# Designing a minibinder against a plasmid maintenance system killer protein

The target is a plasmid maintenance system killer protein from Micrococcales, and the sequence here may be just one domain of it.

Target sequence: MEVLYSDKKLRQICTSDKAMRKAHPEPIPKNLRNRIKQLESALVVADVLDGLGKWHPLTGRGVLVYGASLSANYRLVVQFSETGSSCTAEVQSIEDYH

Starting binder, 82 residues: MSKKLKKLRKKVKKLQEAFENDPDANYDESIEEALKELKKLAGKFKKEVEKKLEKYIKRFGKELLFVLYGIQVGINFVLRNQ

Backbone model:
Amino acid sequence: MEVLYSDKKLRQICTSDKAMRKAHPEPIPKNLRNRIKQLESALVVADVLDGLGKWHPLTGRGVLVYGASLSANYRLVVQFSETGSSCTAEVQSIEDYH
Amino acid sequence: MSKKLKKLRKKVKKLQEAFENDPDANYDESIEEALKELKKLAGKFKKEVEKKLEKYIKRFGKELLFVLYGIQVGINFVLRNQ
Repeated sequence: MEVLYSDKKLRQICTSDKAMRKAHPEPIPKNLRNRIKQLESALVVADVLDGLGKWHPLTGRGVLVYGASLSANYRLVVQFSETGSSCTAEVQSIEDYH
Repeated sequence: MSKKLKKLRKKVKKLQEAFENDPDANYDESIEEALKELKKLAGKFKKEVEKKLEKYIKRFGKELLFVLYGIQVGINFVLRNQ
């Protein structure tokens, strides 16, 4: 599906190996690369939720907002949009669980 | 009928997990077997699955992780449309 980013700095962290390794220690860069590839590969939201990453709803954040594990303490927050046969994933943040 | 597809889905998910943990191992035979089994189990959706996989490979190339996600997407497509 199409992958969007909420801001330019987040896009750099998620798409540049240098930027992601500067921002976070392993295993976050490894898992982040795999989660972004997973999002790019999916046709519908169910393809993501059925895959790896421990995807879970963030019910207090809105409809189709989900978190995926990047490490013991960090998650990737994504808002999905499904319009007809079109799906997008907007990467919103990399967050501490706390 | 869908029991075999759900079993294949579990097998593919294990392959995805193995690849994420050890990308340097050889997965070629396991991937070929999974593709062959998906095409066999697709029934009336076989042509549509093959078409989606061809478009997918054109877009993302033949990187093994993308191929494994493509097979998962194909399995889920068949399960949704049965």

The target's site runs from a helical stretch carrying Lys30, Asn34, Arg35, Lys37, Gln38, Glu40 and Ser41, through a loop of Ala42, Leu43 and Val44, to helical Asp47 and Asp50 and the loop residues Gly51 and Leu52. The binder meets it mainly with helices 1, 3 and 4.

All structures and binding effects here come from computation, and none has been measured. Each variant changes the binder and is compared with the baseline, the best design so far.

## p.Asn76Asp

Q: Does p.Asn76Asp help, hurt, or make no difference?

A: It is predicted to hurt. The binder's Asn76, on helix 4, only grazes the target's Asp47 and Asp50. Aspartate keeps the size but puts a negative charge close to Asp47, so repulsion is the likely cost.

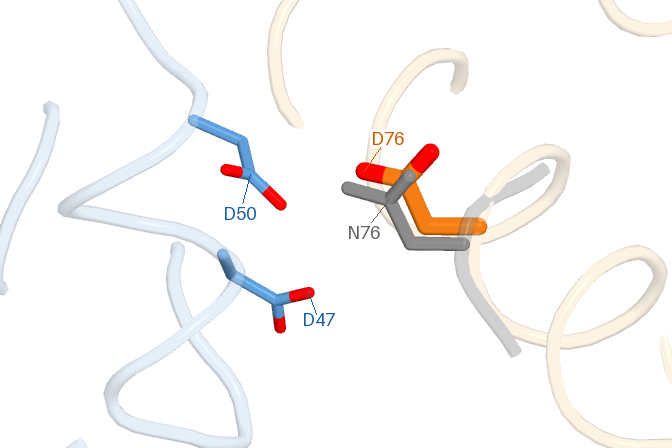
p.Asn76Asp near the target's Asp47 and Asp50, with the old side chain gray, the new one orange and target residues blue. These views use one predicted model apiece and draw its polar contacts as dashes; the discussion ignores those that don't recur across predictions.

## p.Arg9Lys + p.Phe19Tyr + p.Gly70Pro

Q: Were the binder to carry p.Arg9Lys + p.Phe19Tyr + p.Gly70Pro, how would it fare?

A: Better than the baseline, by prediction. On helix 1, Arg9 hardly reaches the target's Asp50, whereas Lys9 forms a salt bridge with it. Tyr19, also on helix 1, and Pro70, on helix 4, brush the target's Asn34 and Ser41 respectively, where their predecessors make no lasting contact.

Elsewhere, the binder's Glu63 loses its salt bridge to the target's Lys37, and its Tyr69 leaves the target's Ser41. No single change can claim the gain, and all three enter the baseline.

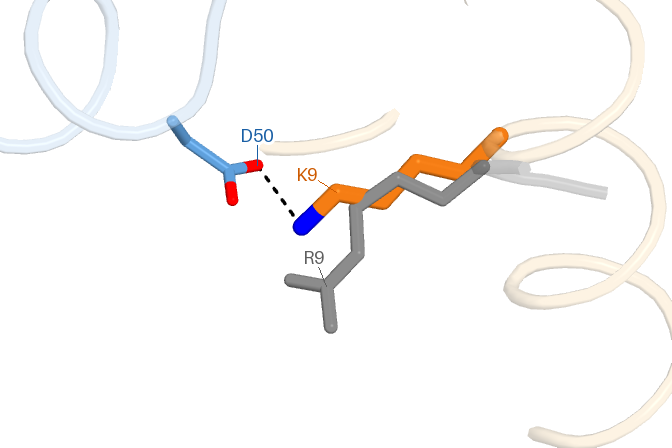
p.Arg9Lys beside the target's Asp50.

## p.Leu65Lys + p.Gln72Met + p.Asn76Val

Q: True or false: p.Leu65Lys + p.Gln72Met + p.Asn76Val weakens binding.

A: True, and the predicted loss is large. All three positions lie on helix 4. In the baseline, Leu65 has no regular target contact, Gln72 hydrogen-bonds to the backbone of the target's Asp47, and Asn76 now bonds to Asp47 too. Methionine and valine lack those amide side chains, which may matter, but the variant cannot be placed reliably on the target and the blame cannot be divided.

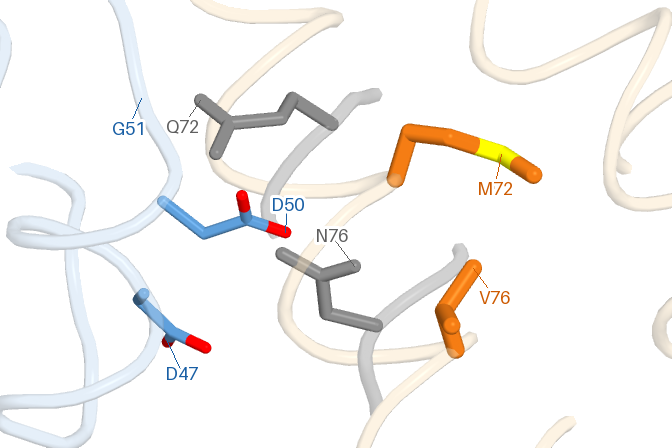
p.Asn76Val and p.Gln72Met with the target's Asp47, Asp50 and Gly51.

## p.Glu20Asp

Q: A basic question: what does p.Glu20Asp do to affinity?

A: It reduces the predicted affinity. Glu20, on helix 1, forms a salt bridge with the target's Arg35, rests against Leu52 and makes a backbone hydrogen bond with Lys30. Aspartate keeps the backbone bond but pairs its charge with Lys30, giving up Arg35 and Leu52. The binder's Lys13 also comes off the target's Leu52. Charge alone seems insufficient without glutamate's extra carbon of reach.

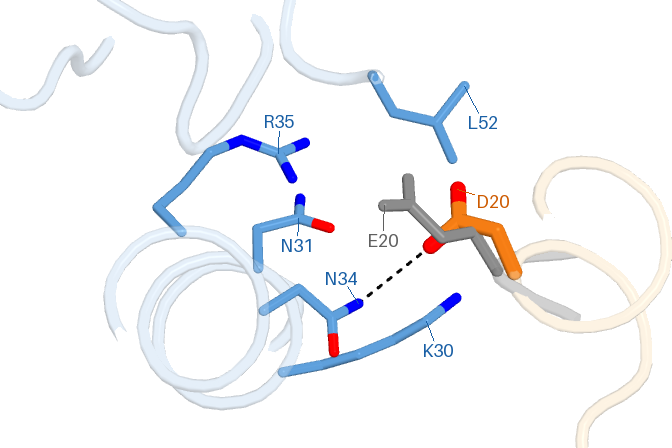
p.Glu20Asp among the target's Lys30, Asn34, Arg35 and Leu52.

## p.Tyr69Trp

Q: Tighter or looser binding after p.Tyr69Trp?

A: Looser, as modelled. Tyr69, on helix 4, hydrogen-bonds to the target's Arg35 and lies against Gln38. Tryptophan covers both Gln38 and Lys37 but has no hydroxyl, and the bond to Arg35 disappears. The broader ring apparently does not repay that loss.

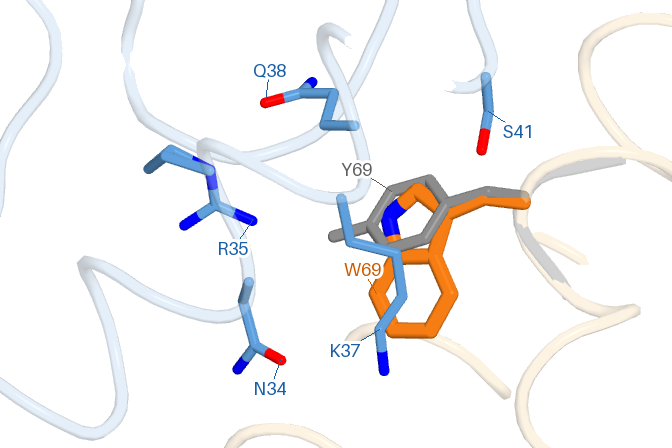
p.Tyr69Trp facing the target's Arg35, Lys37 and Gln38.

## p.Lys9Pro

Q: How does p.Lys9Pro rate: helpful, harmful or neutral?

A: Harmful, in the prediction. Proline gives up Lys9's salt bridge with the target's Asp50 and offers no contact in return. On helix 3, Tyr56 gains the target's Leu43 while Phe60 loses its Glu40. Proline also lacks a backbone NH and may disturb helix 1, so the missing bridge need not be the whole explanation.

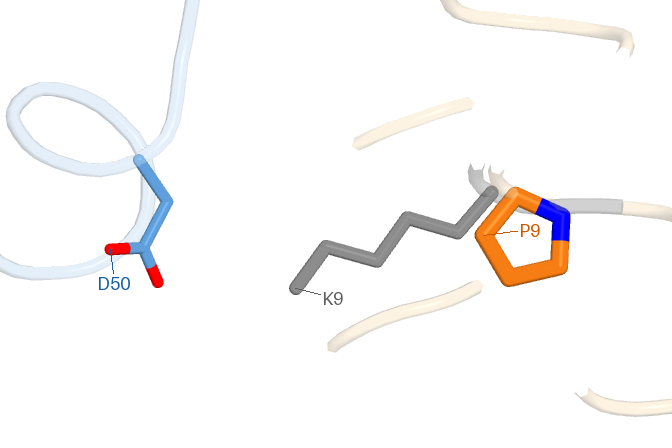
p.Lys9Pro and the target's Asp50.

## p.Val73Glu

Q: How would a binder carrying p.Val73Glu compare with the baseline?

A: Its predicted binding is far worse. Val73, on helix 4, nestles against the target's Ser41, Leu43 and Asp47. Glutamate trades Ser41 for Ala42 and adds a hydrogen bond to the Leu43 backbone, while the binder's Tyr69 regains the target's Ser41. But the new carboxylate sits close to Asp47. Confining a charge beside a like charge probably costs much more than these contacts return.

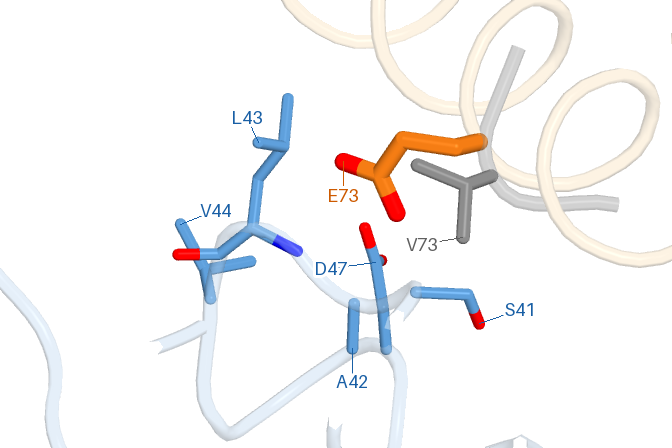
p.Val73Glu against the target's Ser41, Ala42, Leu43 and Asp47.

## p.Gln72Lys

Q: Is it true that p.Gln72Lys makes for a weaker binder?

A: Yes, a much weaker one by prediction. Gln72 bonds to the backbone of the target's Asp47. Lysine turns instead to Asp50, with a backbone hydrogen bond and a salt bridge. That looks attractive, and the contacts do not explain the drop. One possibility is that the charge pairing fails to repay stripping water from the lysine.

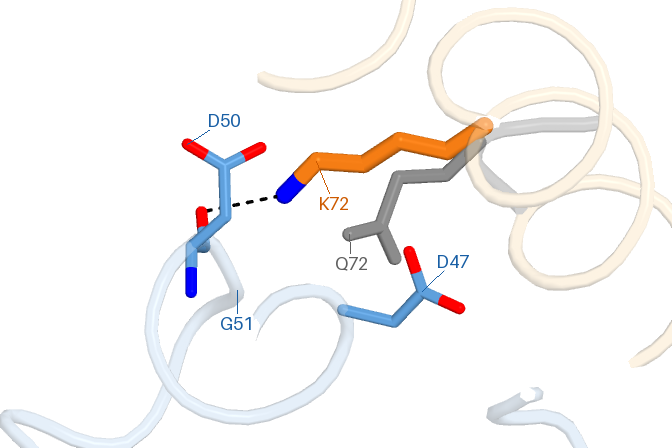
p.Gln72Lys with the target's Asp47, Asp50 and Gly51.

## p.Leu65Ile + p.Asn76Lys + p.Phe77Met

Q: What does p.Leu65Ile + p.Asn76Lys + p.Phe77Met do to affinity?

A: It lowers the computed affinity sharply. Of these helix 4 positions, 65 stays clear of the target. Lys76 replaces asparagine's hydrogen bond to the target's Asp47 with salt bridges to Asp47 and Asp50, and Met77 settles against Leu43, which Phe77 only skims.

The binder's Tyr56 shifts from the target's Ser41 to Leu43, Phe60 shifts from Glu40 to Ser41, and the binder's Lys52 leaves Leu43. These contacts reveal no clear cause, and no single change can be blamed.

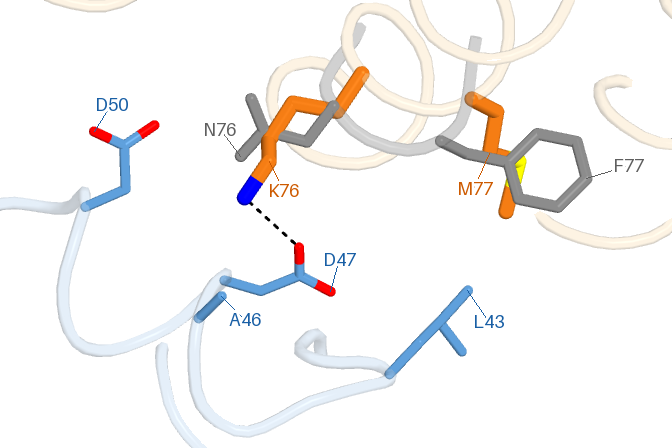
p.Asn76Lys and p.Phe77Met near the target's Leu43, Asp47 and Asp50.

## p.Glu20Arg

Q: Does p.Glu20Arg tighten binding or loosen it?

A: It is expected to loosen it greatly, and no dependable bound arrangement emerges. Glu20 pairs with the target's Arg35 and also touches Lys30 and Leu52. Reversing its charge presumably turns attraction into repulsion in this basic neighbourhood.

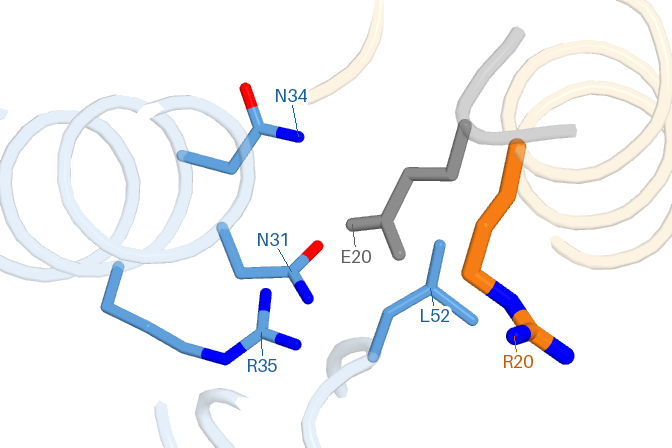
p.Glu20Arg with the target's Asn34, Arg35 and Leu52.

## p.Gln72Arg

Q: Is p.Gln72Arg a help, a hindrance, or neither?

A: A major hindrance to predicted binding. Like lysine, arginine exchanges glutamine's bond to the target's Asp47 backbone for a salt bridge and a backbone hydrogen bond with Asp50. The binder's Asn76 also loses its bond to the target's Asp47. Two similar results suggest that positive charge suits position 72 poorly, despite the acids nearby.

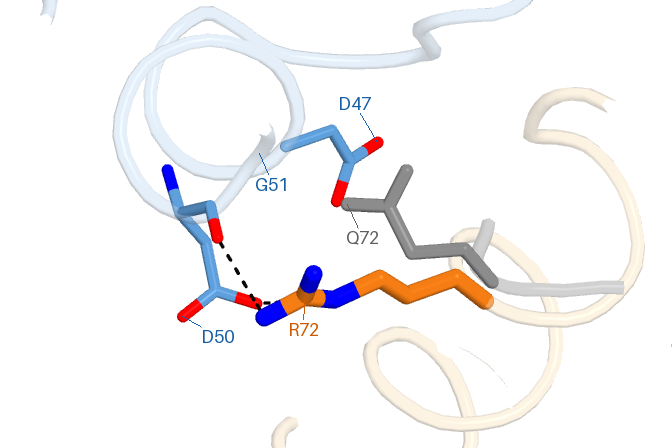
p.Gln72Arg with the target's Asp47, Asp50 and Gly51.

## p.Glu20Lys

Q: Suppose the binder carries p.Glu20Lys: how does it fare?

A: Far worse than the baseline, as computed. Glutamate's links to the target's Arg35 and Lys30 vanish, leaving only a glancing touch on Leu52. The binder's Lys13 leaves the target's Leu52 and gains a salt bridge with Asp50, and Phe60 picks up Lys37, without rescuing the variant. At position 20, shortening the acid appears costly and reversing its charge much more so.

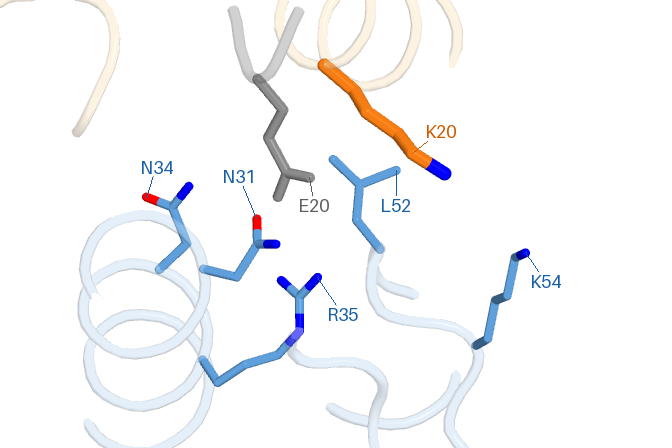
p.Glu20Lys near the target's Asn34, Arg35 and Leu52.

## p.Pro70Asp

Q: True or false: p.Pro70Asp weakens the binder's hold.

A: True, according to the prediction. Pro70 just grazes the target's Ser41, and aspartate makes a hydrogen bond to it. Meanwhile the binder's Phe60 loses contact with the target's Glu40. That loss, or the cost of partly burying a charge, may outweigh the new bond, though the contacts leave this unsettled.

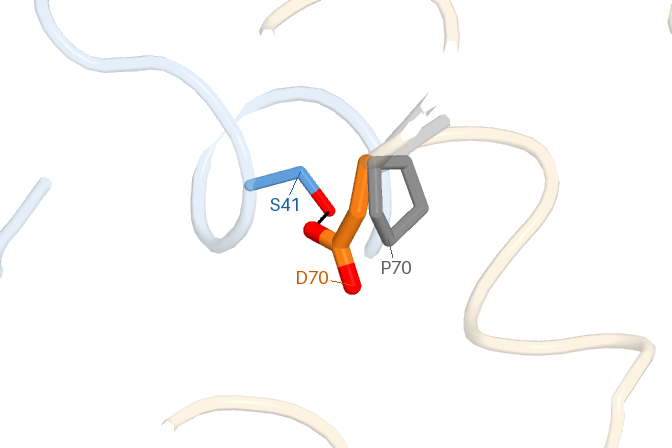
p.Pro70Asp beside the target's Ser41.

## p.Gln72Tyr

Q: Put simply, how does p.Gln72Tyr affect affinity?

A: It raises the predicted affinity. Tyrosine gives up glutamine's bond to the target's Asp47 backbone, hydrogen-bonds to Asp50, including its backbone, and lies against Gly51. Lysine and arginine also reach Asp50, so reaching it cannot be enough. The likely difference is that tyrosine does so uncharged, with a flat ring that can approach glycine closely. Tyr72 joins the baseline.

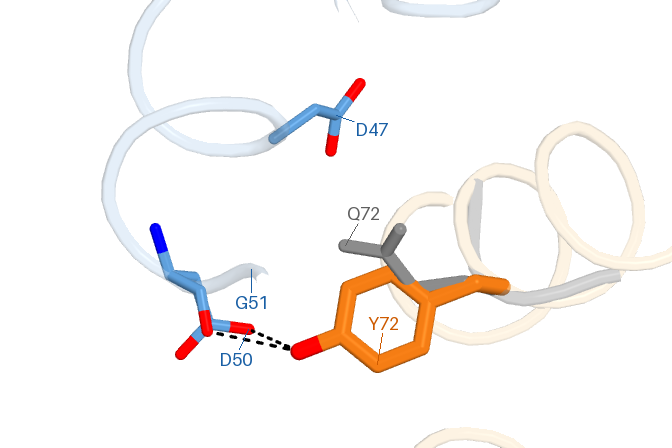
p.Gln72Tyr with the target's Asp47, Asp50 and Gly51.

## p.Tyr19Phe + p.Pro70Phe + p.Tyr72Gln

Q: Is binding tighter or looser after p.Tyr19Phe + p.Pro70Phe + p.Tyr72Gln?

A: Looser, the model says. Phe19 and Phe70 lose the light contacts of Tyr19 with the target's Asn34 and Pro70 with its Ser41. Gln72 returns to the target's Asp47 backbone, abandoning Asp50 and Gly51, while the binder's Tyr69 regains Ser41. Removing Tyr72 probably contributes, since it helps when introduced alone, but the other two changes may also count.

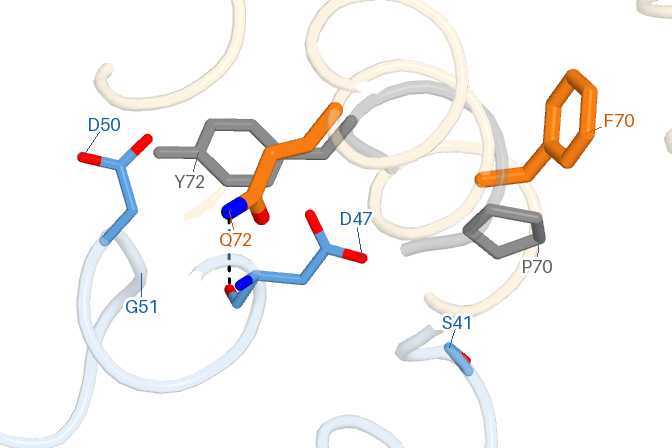
p.Tyr72Gln and p.Pro70Phe with the target's Ser41, Asp47, Asp50 and Gly51.

## p.Lys46Ser

Q: Would you rate p.Lys46Ser as helping, hurting or neutral?

A: It helps predicted binding. Position 46 lies in a binder loop, and neither lysine nor serine keeps contact with the target. Further along the binder, Phe60 moves from the target's Glu40 to Ser41, Tyr56 stops leaning on Ser41, and the binder's Lys52 leaves the target's Leu43. The effect may be indirect, through the seating of helix 3, but the contacts do not account for it. Ser46 is carried forward.

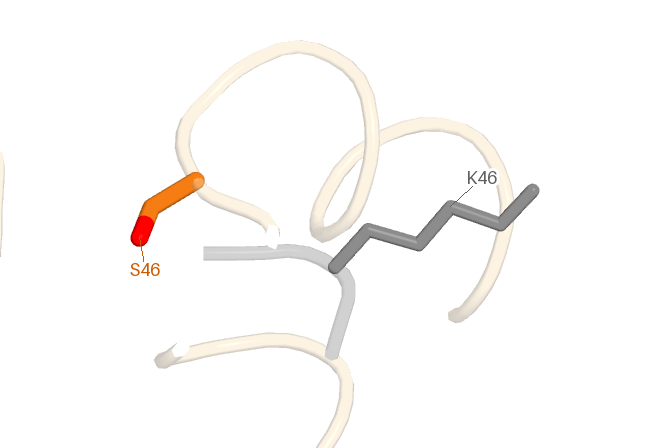
p.Lys46Ser, with the old binder laid onto the new pose and no target residue close enough to draw.

## p.Glu17Ile + p.Tyr19Ile + p.Val73Phe

Q: With p.Glu17Ile + p.Tyr19Ile + p.Val73Phe, where would the binder stand?

A: Far below the baseline in predicted binding, with no trustworthy placement on the target. In the baseline, helix 1's Glu17 rests on the target's Leu52, Tyr19 now hydrogen-bonds to Lys37, and Val73 fits among Ser41, Ala42, Leu43 and Asp47. Isoleucine cannot make tyrosine's bond, and phenylalanine may overfill valine's space, but neither idea is tested alone.

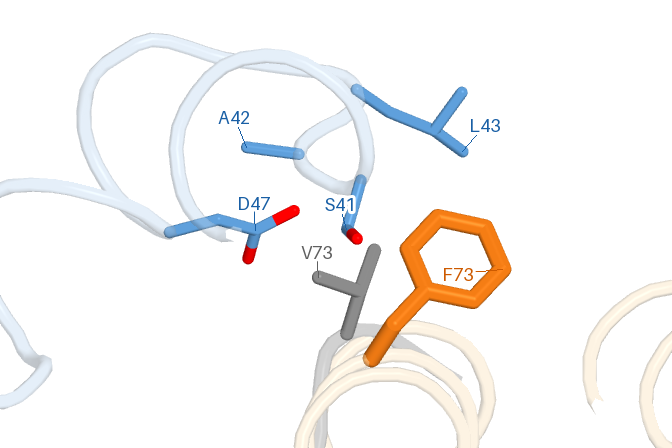
p.Val73Phe with the target's Ser41, Ala42, Leu43 and Asp47.

## The resulting design

The best design carries p.Arg9Lys + p.Phe19Tyr + p.Lys46Ser + p.Gly70Pro + p.Gln72Tyr. It is predicted to bind far better than the starting binder, and its interface is modelled with confidence.

Final sequence: MSKKLKKLKKKVKKLQEAYENDPDANYDESIEEALKELKKLAGKFSKEVEKKLEKYIKRFGKELLFVLYPIYVGINFVLRNQ

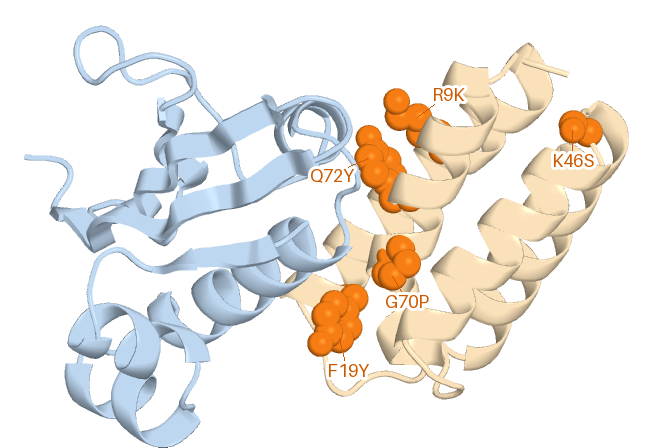
The whole final complex, with the target pale blue, the binder pale orange and side chains that differ from the start as orange spheres.

## What this target wants from a binder

On helix 1, the predictions favor glutamate at position 20, long enough to reach the target's Arg35, and lysine over proline at 9, opposite Asp50. The binder's Lys13, Gln16 and Glu17 cover the target's Leu52, and Tyr19 bonds to its Lys37.

On helix 4, they favor tyrosine at 72 for the target's Asp50 and Gly51, compact nonpolar valine at 73 against the stretch from Ser41 to Asp47, and neutral asparagine at 76 for Asp47. Tyrosine is preferred to tryptophan at 69, although its bond to the target's Arg35 is absent from the final model. The binder's Tyr56, Phe60, Pro70 and Phe77 surround the target's Ser41 and Leu43, and Arg80 pairs with its Asp47. Serine is favored over lysine at binder position 46, for unclear reasons.

The predictions argue against acids at binder positions 70, 73 and 76, a shorter or positive side chain at 20, and positive charge at 72, even where it forms a salt bridge.